A glutamate on one of the target's helices lies beneath a leucine and a phenylalanine of the starting binder, an acidic residue serving as a packing surface. The target is a tetratricopeptide repeat-containing protein from Thiohalomonas denitrificans, and the binder is a 113-residue nanobody. All structures and outcomes here are computed, and none rests on a binding measurement.

Target sequence: MIKPVRRAVFFGLILASLVSGCAMQPPTPATTPQNPAVAELLAAASAETSAGRFPQAIAVLERALRIEPRNPLLWQELARVYLQRGDYRQAEQMAARSNSWVGSNRSLLAENWRIIGAAREQRGDPTGARAAFERAAQLEHL

Starting nanobody: QVQLQESGGGLVQPGGSLRLSCAASGTIVSSLVMGWYRQAPGKERELVASITGSGRTNYAESVEGRFTISRDNVKNTLYLQMNSLKPEDTAMYYCRDFLRNSWGQGTQVTVSS

Folding the sequences together gives this model.
């Protein structure tokens, strides 16, 4: 009785290949929610925003902000919602609020400055938009 | 990661029309704001038109009423319909995804008699 073992060896090789792929995971998140429920709410809000369901996205983000009012990712996602709606003043204000909590996270700061730049461009402030995009580029060493 | 490629530029007479396309290598459903810029020789790159994911548009005053931006999330393509073209519209035209800071390589539009 010597036949059943060869199948297991082939599955082992496939698993080793998948482990090698895991070494190429993206860098750590720009900011980490401290509460796992907030991380799930943030993901849900991002999905609602992508689907164009902006009132639902805002409601979800407001729930998350009651749990973690100083989480810069929540303020940034709220800025993304307002940007999509064409509420460019609110988008800029929410991104600036995100910046007040970011600390030294350059990736998150750069993203917020790009949101501010986009909002300023849409409001007819190309000088302010250029300054914001240049600030983002400096943070990314472009 | 989205790569952008413009097409549809060319030589056209004043009063003519062109339609620019910007093909994305992936979905643009999550692209919150996209736009068209142009750069004439010796000038800085300027915003021509932009569109949000919800379909809200903005236009430079110099092109409003003549140009129309649109996006097709099924085909993952951004468009610029350019009507009543003028010699001052001559420029290299670039597609941009604002938040990914992604640019296309550009397509030349030349308006001359």
């Amino acid at each position: 009785m010597i036949k059943p073992v060869r199948r297991a060896v082939f599955f082992g090789l496939i698993l080793a290949s998948l482990v090698s792929g895991c070494a190429m995971q993206p860098p750590t998140p720009a900011t980490t929610p401290q509460n796992p429920a907030v991380a799930e709410l943030l993901a849900a809000a991002s999905a609602e925003t992508s689907a164009g369901r902006f009132p639902q996205a805002i409601a979800v983000l407001e729930r998350a902000l009651r749990i973690e009012p100083r989480n810069p990712l929540l303020w940034q996602e709220l800025a993304r919602v307002y940007l999509q709606r064409g509420d460019y003043r609110q988008a800029e204000q929410m991104a600036a609020r995100s910046n007040s909590w970011v600390g030294s996270n350059r990736s998150l700061l750069a993203e917020n400055w790009r949101i501010i730049g986009a909002a300023r461009e849409q409001r007819g402030d190309p000088t302010g938009a250029r300054a914001a995009f240049e600030r983002a580029a400096q943070l990314e060493h472009l | 990661q989205v790569q952008l490629q413009e097409s549809g530029g060319g030589l056209v007479q004043p009063g003519g029309s062109l339609r620019l396309s910007c093909a994305a290598s992936g979905t643009i459903v999550s692209s919150l704001v996209m736009g068209w810029y142009r750069q004439a020789p010796g000038k800085e790159r300027e915003l021509v038109a932009s569109i949000t994911g919800s379909g809200r548009t903005n236009y430079a005053e110099s092109v409003e009423g003549r140009f129309t931006i649109s996006r097709d999330n099924v085909k993952n393509t951004l468009y610029l319909q350019m009507n009543s073209l003028k010699p001052e519209d001559t420029a290299m035209y670039y597609c941009r995804d604002f938040l990914r800071n992604s640019w296309g390589q550009g397509t030349q539009v030349t308006v001359s008699s």

Numbering runs sequentially along each chain rather than following an antibody scheme. Every mutation is in the binder, and each variant is compared with the baseline, the best design up to that point.

The first variant has tryptophan in place of Phe98, a CDR3 residue that packs against target Ala118 and Glu121. It ranks far lower. The complex cannot be modelled with confidence, possibly because the larger ring does not fit against this helix.

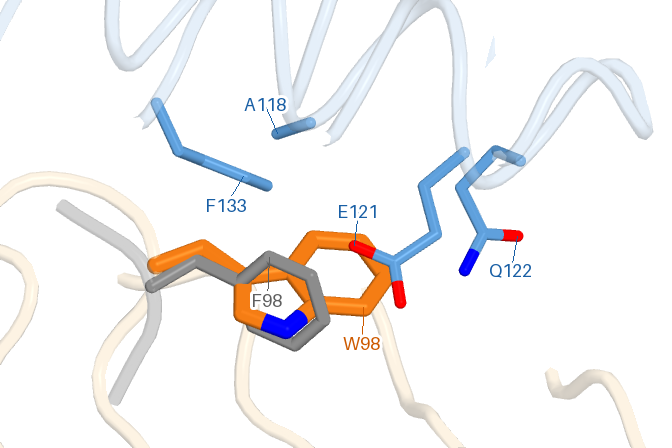
Tryptophan in place of Phe98 near target Ala118, Glu121, Gln122 and Phe133, with the old side chain gray, the new one orange and target residues blue. Dashes in these pictures mark polar contacts in a single prediction; some don't hold up in repeat predictions, and the text doesn't count them.

Tyrosine in place of Leu32 alters a CDR1 residue resting on target Arg80 and Gln84. The result is a large predicted loss. No reliable pose emerges, and a rigid, longer side chain may be hard to accommodate there.

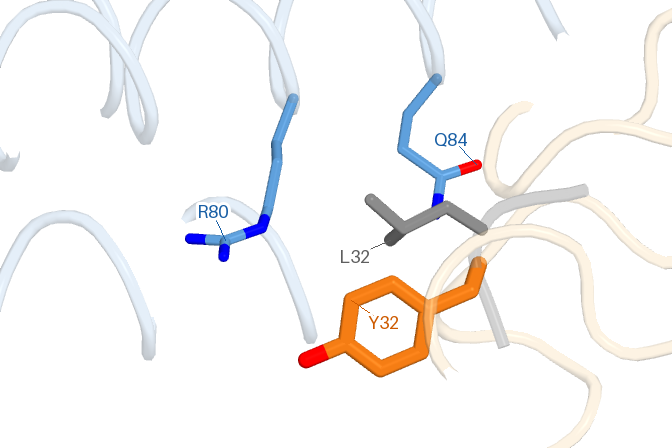
Tyrosine in place of Leu32, with target Arg80 and Gln84.

The next variant combines tyrosine in place of Ser54 with valine in place of Leu99. In CDR2, Ser54 touches target Phe54 and hydrogen-bonds to the Gln84 backbone. In CDR3, Leu99 packs against target Leu83, Arg114 and Ile115, and its backbone bonds to Arg114. Predicted binding is greatly reduced. The pose is uncertain, and either added bulk at 54 or shorter reach at 99 could be responsible.

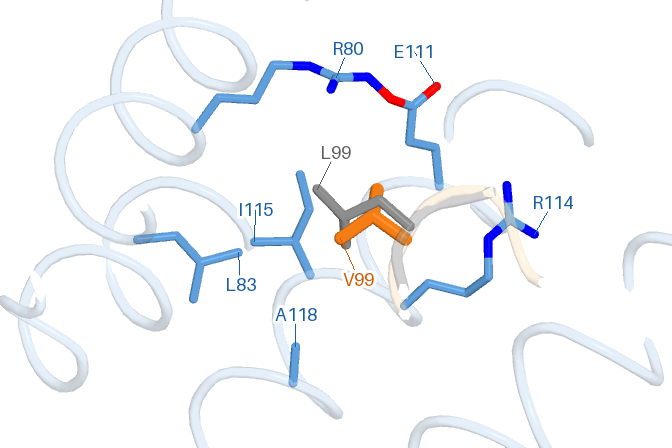
Valine in place of Leu99, with target Leu83, Arg114, Ile115 and Ala118.

Glycine in place of Val33 removes a CDR1 side chain that lies against target Leu83. This variant ranks worse. Gly33 makes no lasting contact, and binder Leu32 trades target Gln84 for Leu83, Arg114 and Ile115. Hydrogen bonds from binder Thr52 to the Gln84 backbone and from binder Asn58 to Gln122 disappear. The valine probably both covers Leu83 and steadies the neighboring loops.

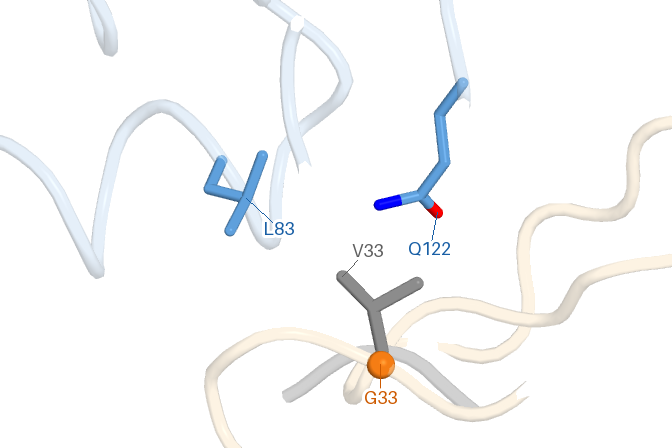
Glycine in place of Val33, with target Leu83 and Gln122.

Phenylalanine in place of Leu99 changes the residue seated among target Leu83, Arg114 and Ile115. The predicted loss is large, and no dependable pose is found. Since both side chains are hydrophobic, size or shape is the likely problem.

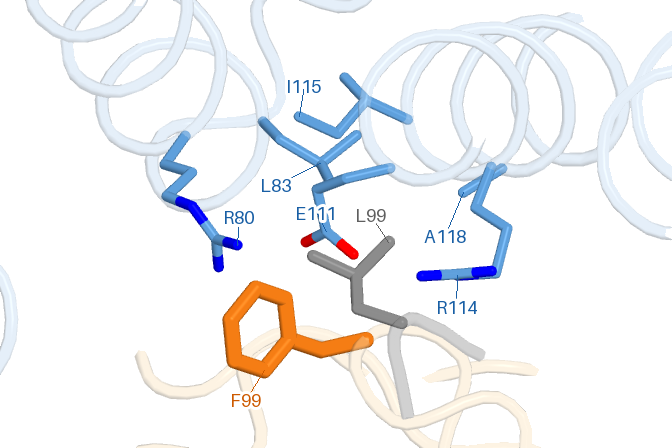
Phenylalanine in place of Leu99, laid onto the earlier design's pose, with target Leu83, Arg114 and Ile115.

Leucine in place of Gly53 adds a side chain where the CDR2 backbone hydrogen-bonds to target Gln84. The variant ranks far worse and has no trustworthy placement. The loop may need glycine's small size or its backbone freedom.

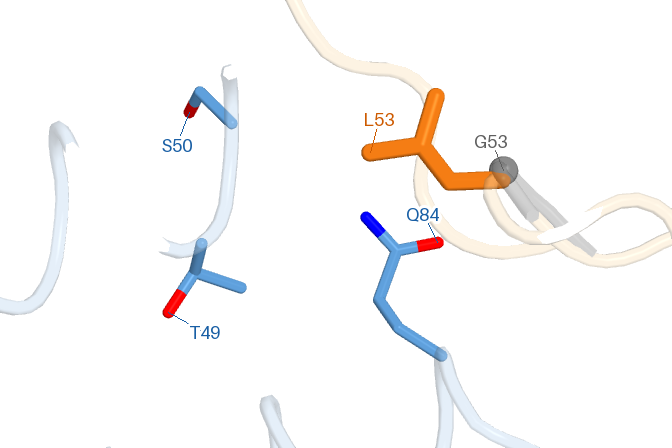
Leucine in place of Gly53, laid onto the earlier design's pose, with target Thr49, Ser50 and Gln84.

Aspartate in place of Asn101 affects a CDR3 residue that only grazes target Arg114. Predicted binding is improved, and this variant becomes the baseline. Asp101 remains just as peripheral, while the bond from binder Gly53 to target Gln84 drops out. The contacts do not explain the gain, although a negative charge near Arg114 could help at a distance.

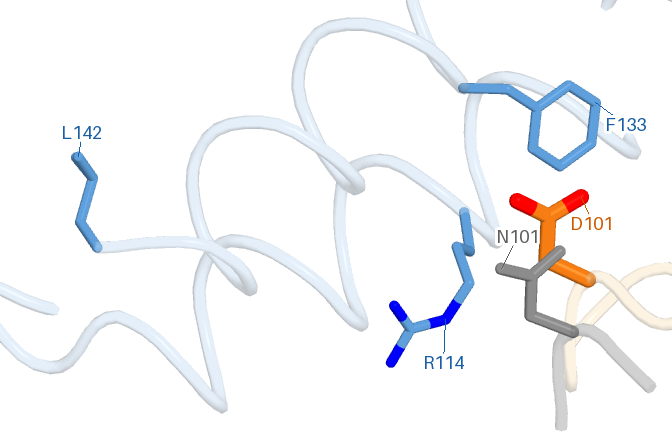
Aspartate in place of Asn101, with target Arg114, Phe133 and Leu142.

Leucine in place of Ser31 changes a CDR1 residue with no persistent target contact. It ranks lower. The backbones of Leu31 and Gly53 both bond to target Gln84, while binder Leu99 stops packing against Arg114. These shifts give no clear reason for the loss.

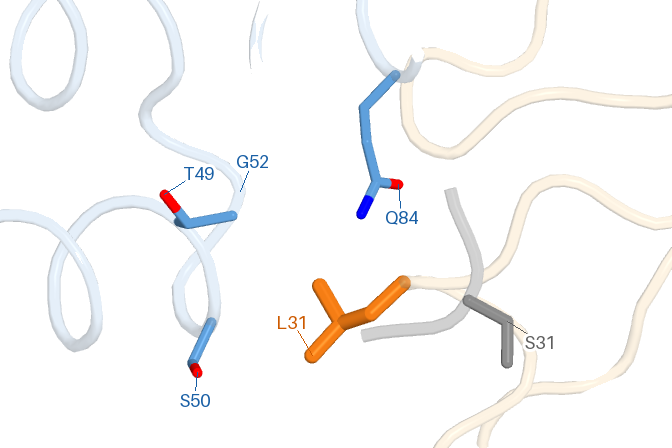
Leucine in place of Ser31, with the old binder laid onto the new pose, near target Thr49, Ser50, Gly52 and Gln84.

Asparagine in place of binder Ser50 enlarges a CDR2 residue that hydrogen-bonds to target Gln122. Predicted binding is sharply reduced, with no convincing model of the complex. Asparagine can also form hydrogen bonds, so the spot may simply lack room for an amide.

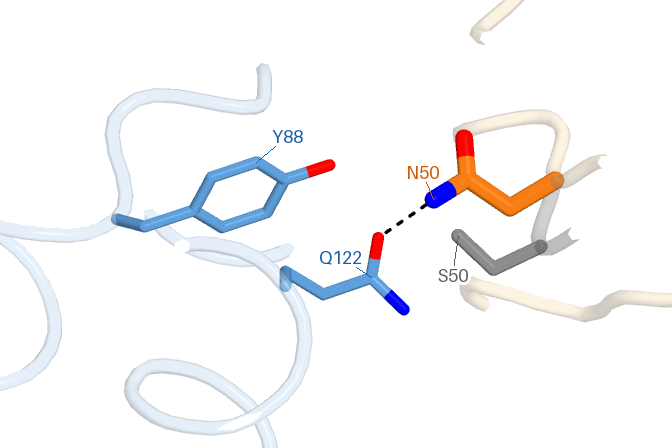
Asparagine in place of binder Ser50, with target Tyr88 and Gln122.

Another variant pairs asparagine in place of Ser54 with threonine in place of Asn58, both in CDR2. Ser54 contacts target Phe54 and the Gln84 backbone, and Asn58 bonds to the Gln122 backbone. The pair ranks much lower. Asn54 keeps Phe54 but now packs against target Arg85 and bonds to its backbone instead, while Thr58 bonds to the Gln122 side chain. Binder Leu32 loses Arg80 and Gln84, and Leu99 loses its packing on Arg114. The rearranged bonds may seat the binder less well, but neither mutation can be singled out.

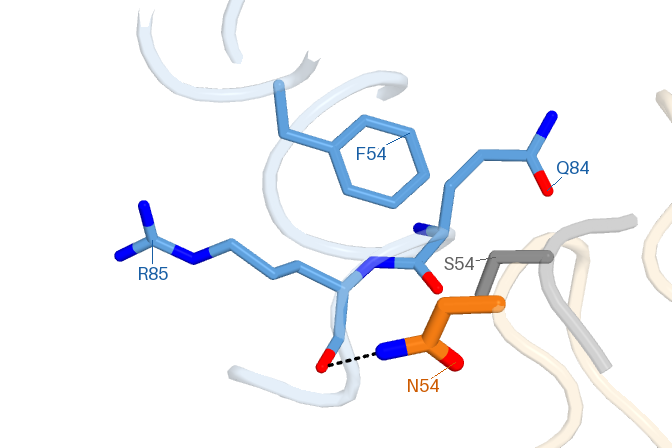
Asparagine in place of Ser54, with target Phe54, Gln84 and Arg85.

Lysine in place of Arg56 retains the charge of a CDR2 residue that hydrogen-bonds to the backbone of target Arg85. This brings a predicted gain and is carried forward alongside Asp101. Lys56 lies against target Gly86 instead, binder Thr52 reaches Tyr88, and the backbones of binder Ser31 and Gly53 bond to Gln84. Binder Leu32 leaves Arg80 and Gln84, and Leu99 no longer packs on Arg114. The slimmer side chain may let CDR2 settle more comfortably.

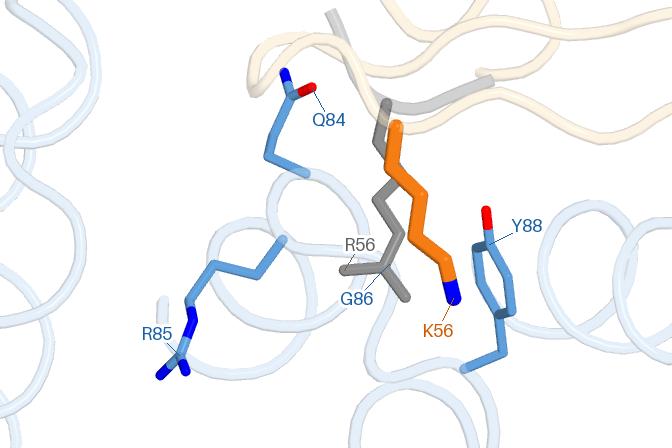
Lysine in place of Arg56, with target Gln84, Arg85, Gly86 and Tyr88.

Serine in place of Arg100 shortens a CDR3 residue at the fringe of target Arg114. Predicted binding is essentially unchanged, and the baseline stands. Ser100 is equally marginal. Binder Leu32 regains target Arg80 and Gln84, Phe98 reaches Phe133, and the Ser31 and Gly53 bonds to Gln84 lapse. Position 100 appears to contribute little.

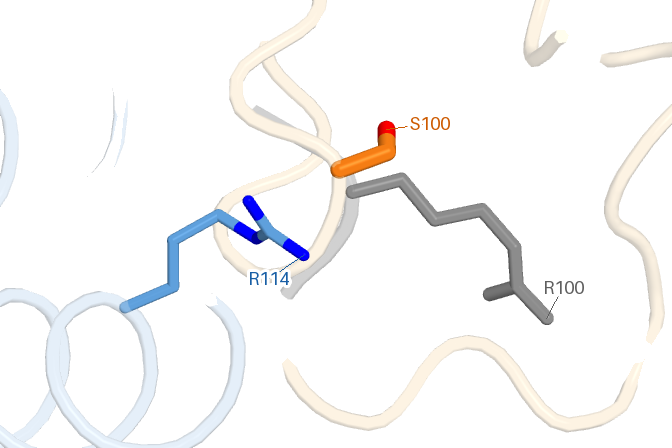
Serine in place of Arg100, with target Arg114.

Arginine in place of Phe98 puts a positive charge where the ring meets target Ala118 and Glu121. The variant ranks far lower and cannot be positioned reliably. Despite the nearby glutamate, this spot seems to call for nonpolar packing rather than an opposite charge.

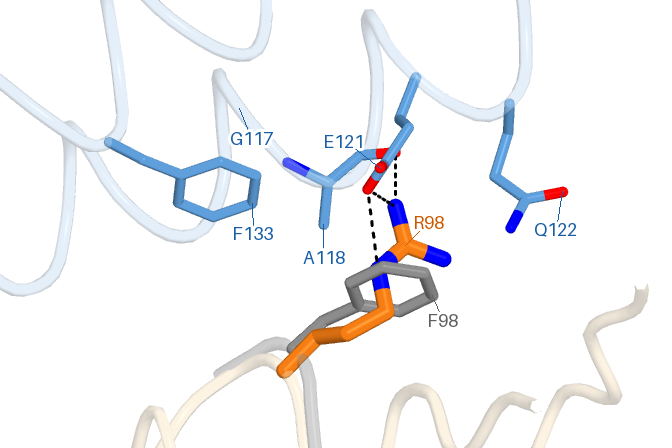
Arginine in place of Phe98, with target Ala118, Glu121, Gln122 and Phe133.

Isoleucine in place of Thr52 comes together with methionine in place of Phe98. Thr52, in CDR2, packs against target Gln84 and Tyr88 and bonds to the Gln84 backbone, while Phe98 covers Ala118 and Glu121. The combination ranks higher, and both mutations join the baseline. Both new residues keep the old packing partners, though the threonine's hydrogen bond and the contact of binder Lys56 with Gly86 are gone. Isoleucine may offer Tyr88 more nonpolar surface, and flexible methionine may fit where tryptophan and arginine do not, but their contributions cannot be separated.

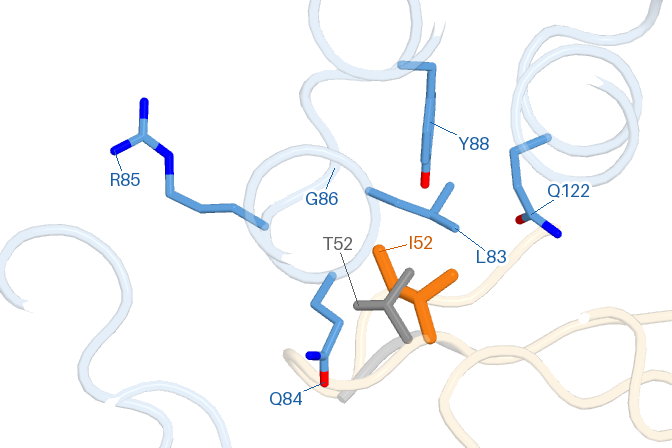
Isoleucine in place of Thr52, with target Leu83, Gln84, Tyr88 and Gln122.

Tryptophan in place of Arg96 alters a CDR3 residue lying against target Phe133. A large predicted loss follows. Trp96 still touches Phe133, but binder framework residue Tyr37 loses its packing on Glu121. The bulky ring may disturb that neighbor, or the arginine's charge may matter near the glutamate.

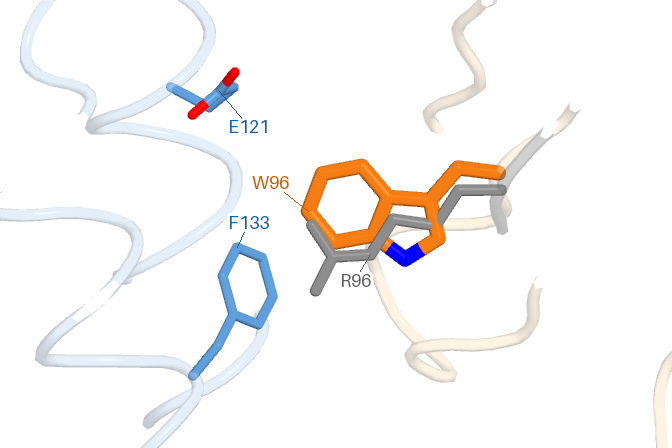
Tryptophan in place of Arg96, with target Glu121 and Phe133.

Leucine in place of Ser31 is tested again on the current baseline, where the serine has no stable target contact. This time the variant ranks about level and is not kept. Leu31 also stays clear of the target, so its earlier cost seems to depend on the surrounding design.

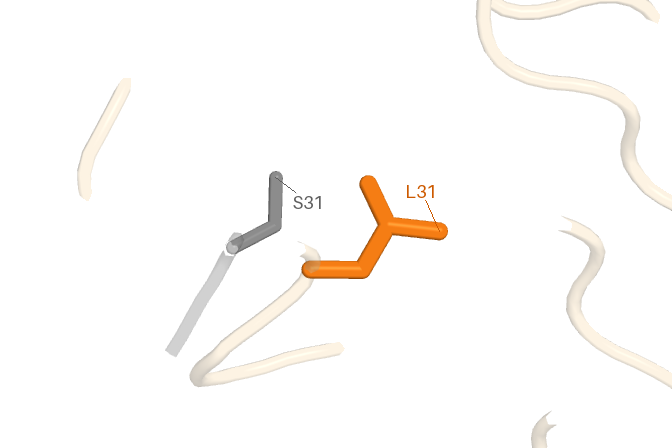
Leucine in place of Ser31, with no target residue close enough to draw.

Leucine in place of Met34 changes a CDR1 residue that makes no consistent contact with the target. Predicted binding stays much the same, and the baseline is retained. Leu34 is likewise outside the interface, consistent with a tolerated exchange of similar nonpolar side chains.

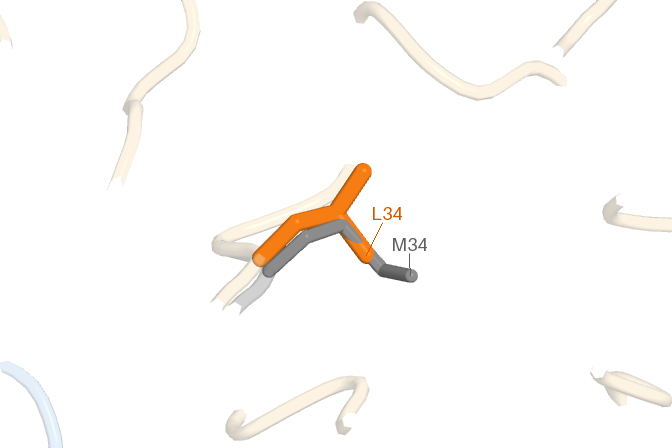
Leucine in place of Met34, with no target residue close enough to draw.

The best design overall carries Ile52, Lys56, Met98 and Asp101. It ranks far better than the starting nanobody, and its interface is modelled with confidence.

Final nanobody: QVQLQESGGGLVQPGGSLRLSCAASGTIVSSLVMGWYRQAPGKERELVASIIGSGKTNYAESVEGRFTISRDNVKNTLYLQMNSLKPEDTAMYYCRDMLRDSWGQGTQVTVSS

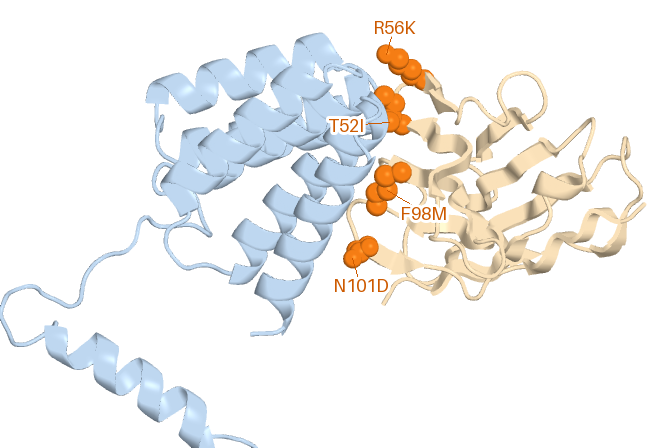
The final complex, with the target pale blue, the binder pale orange and side chains that differ from the start as orange spheres.

The predictions favor moderately sized nonpolar side chains against this target's helices: binder Val33 on target Leu83, Leu99 on Leu83 and Ile115 with its backbone bonded to Arg114, and, as a pair, Ile52 on Gln84 and Tyr88 with Met98 on Ala118 and Glu121. They also favor keeping CDR2 compact, with binder Ser50 bonded to target Gln122, glycine at 53, and Ser54 against target Phe54 and the Gln84 backbone. Binder Arg96 is best left against Phe133. The framework takes part too, although it is not varied here: Tyr37 and Leu47 meet target Glu121, and Glu44 forms a salt bridge with Arg130. At the edges, lysine is preferred at binder position 56 and aspartate at 101, while the mutations at 31, 34 and 100 offer no predicted gain. The changes to avoid are larger side chains at 32, 50, 53, 96 and 99, tryptophan or arginine at 98, glycine at 33, and the two double mutations that replace Ser54.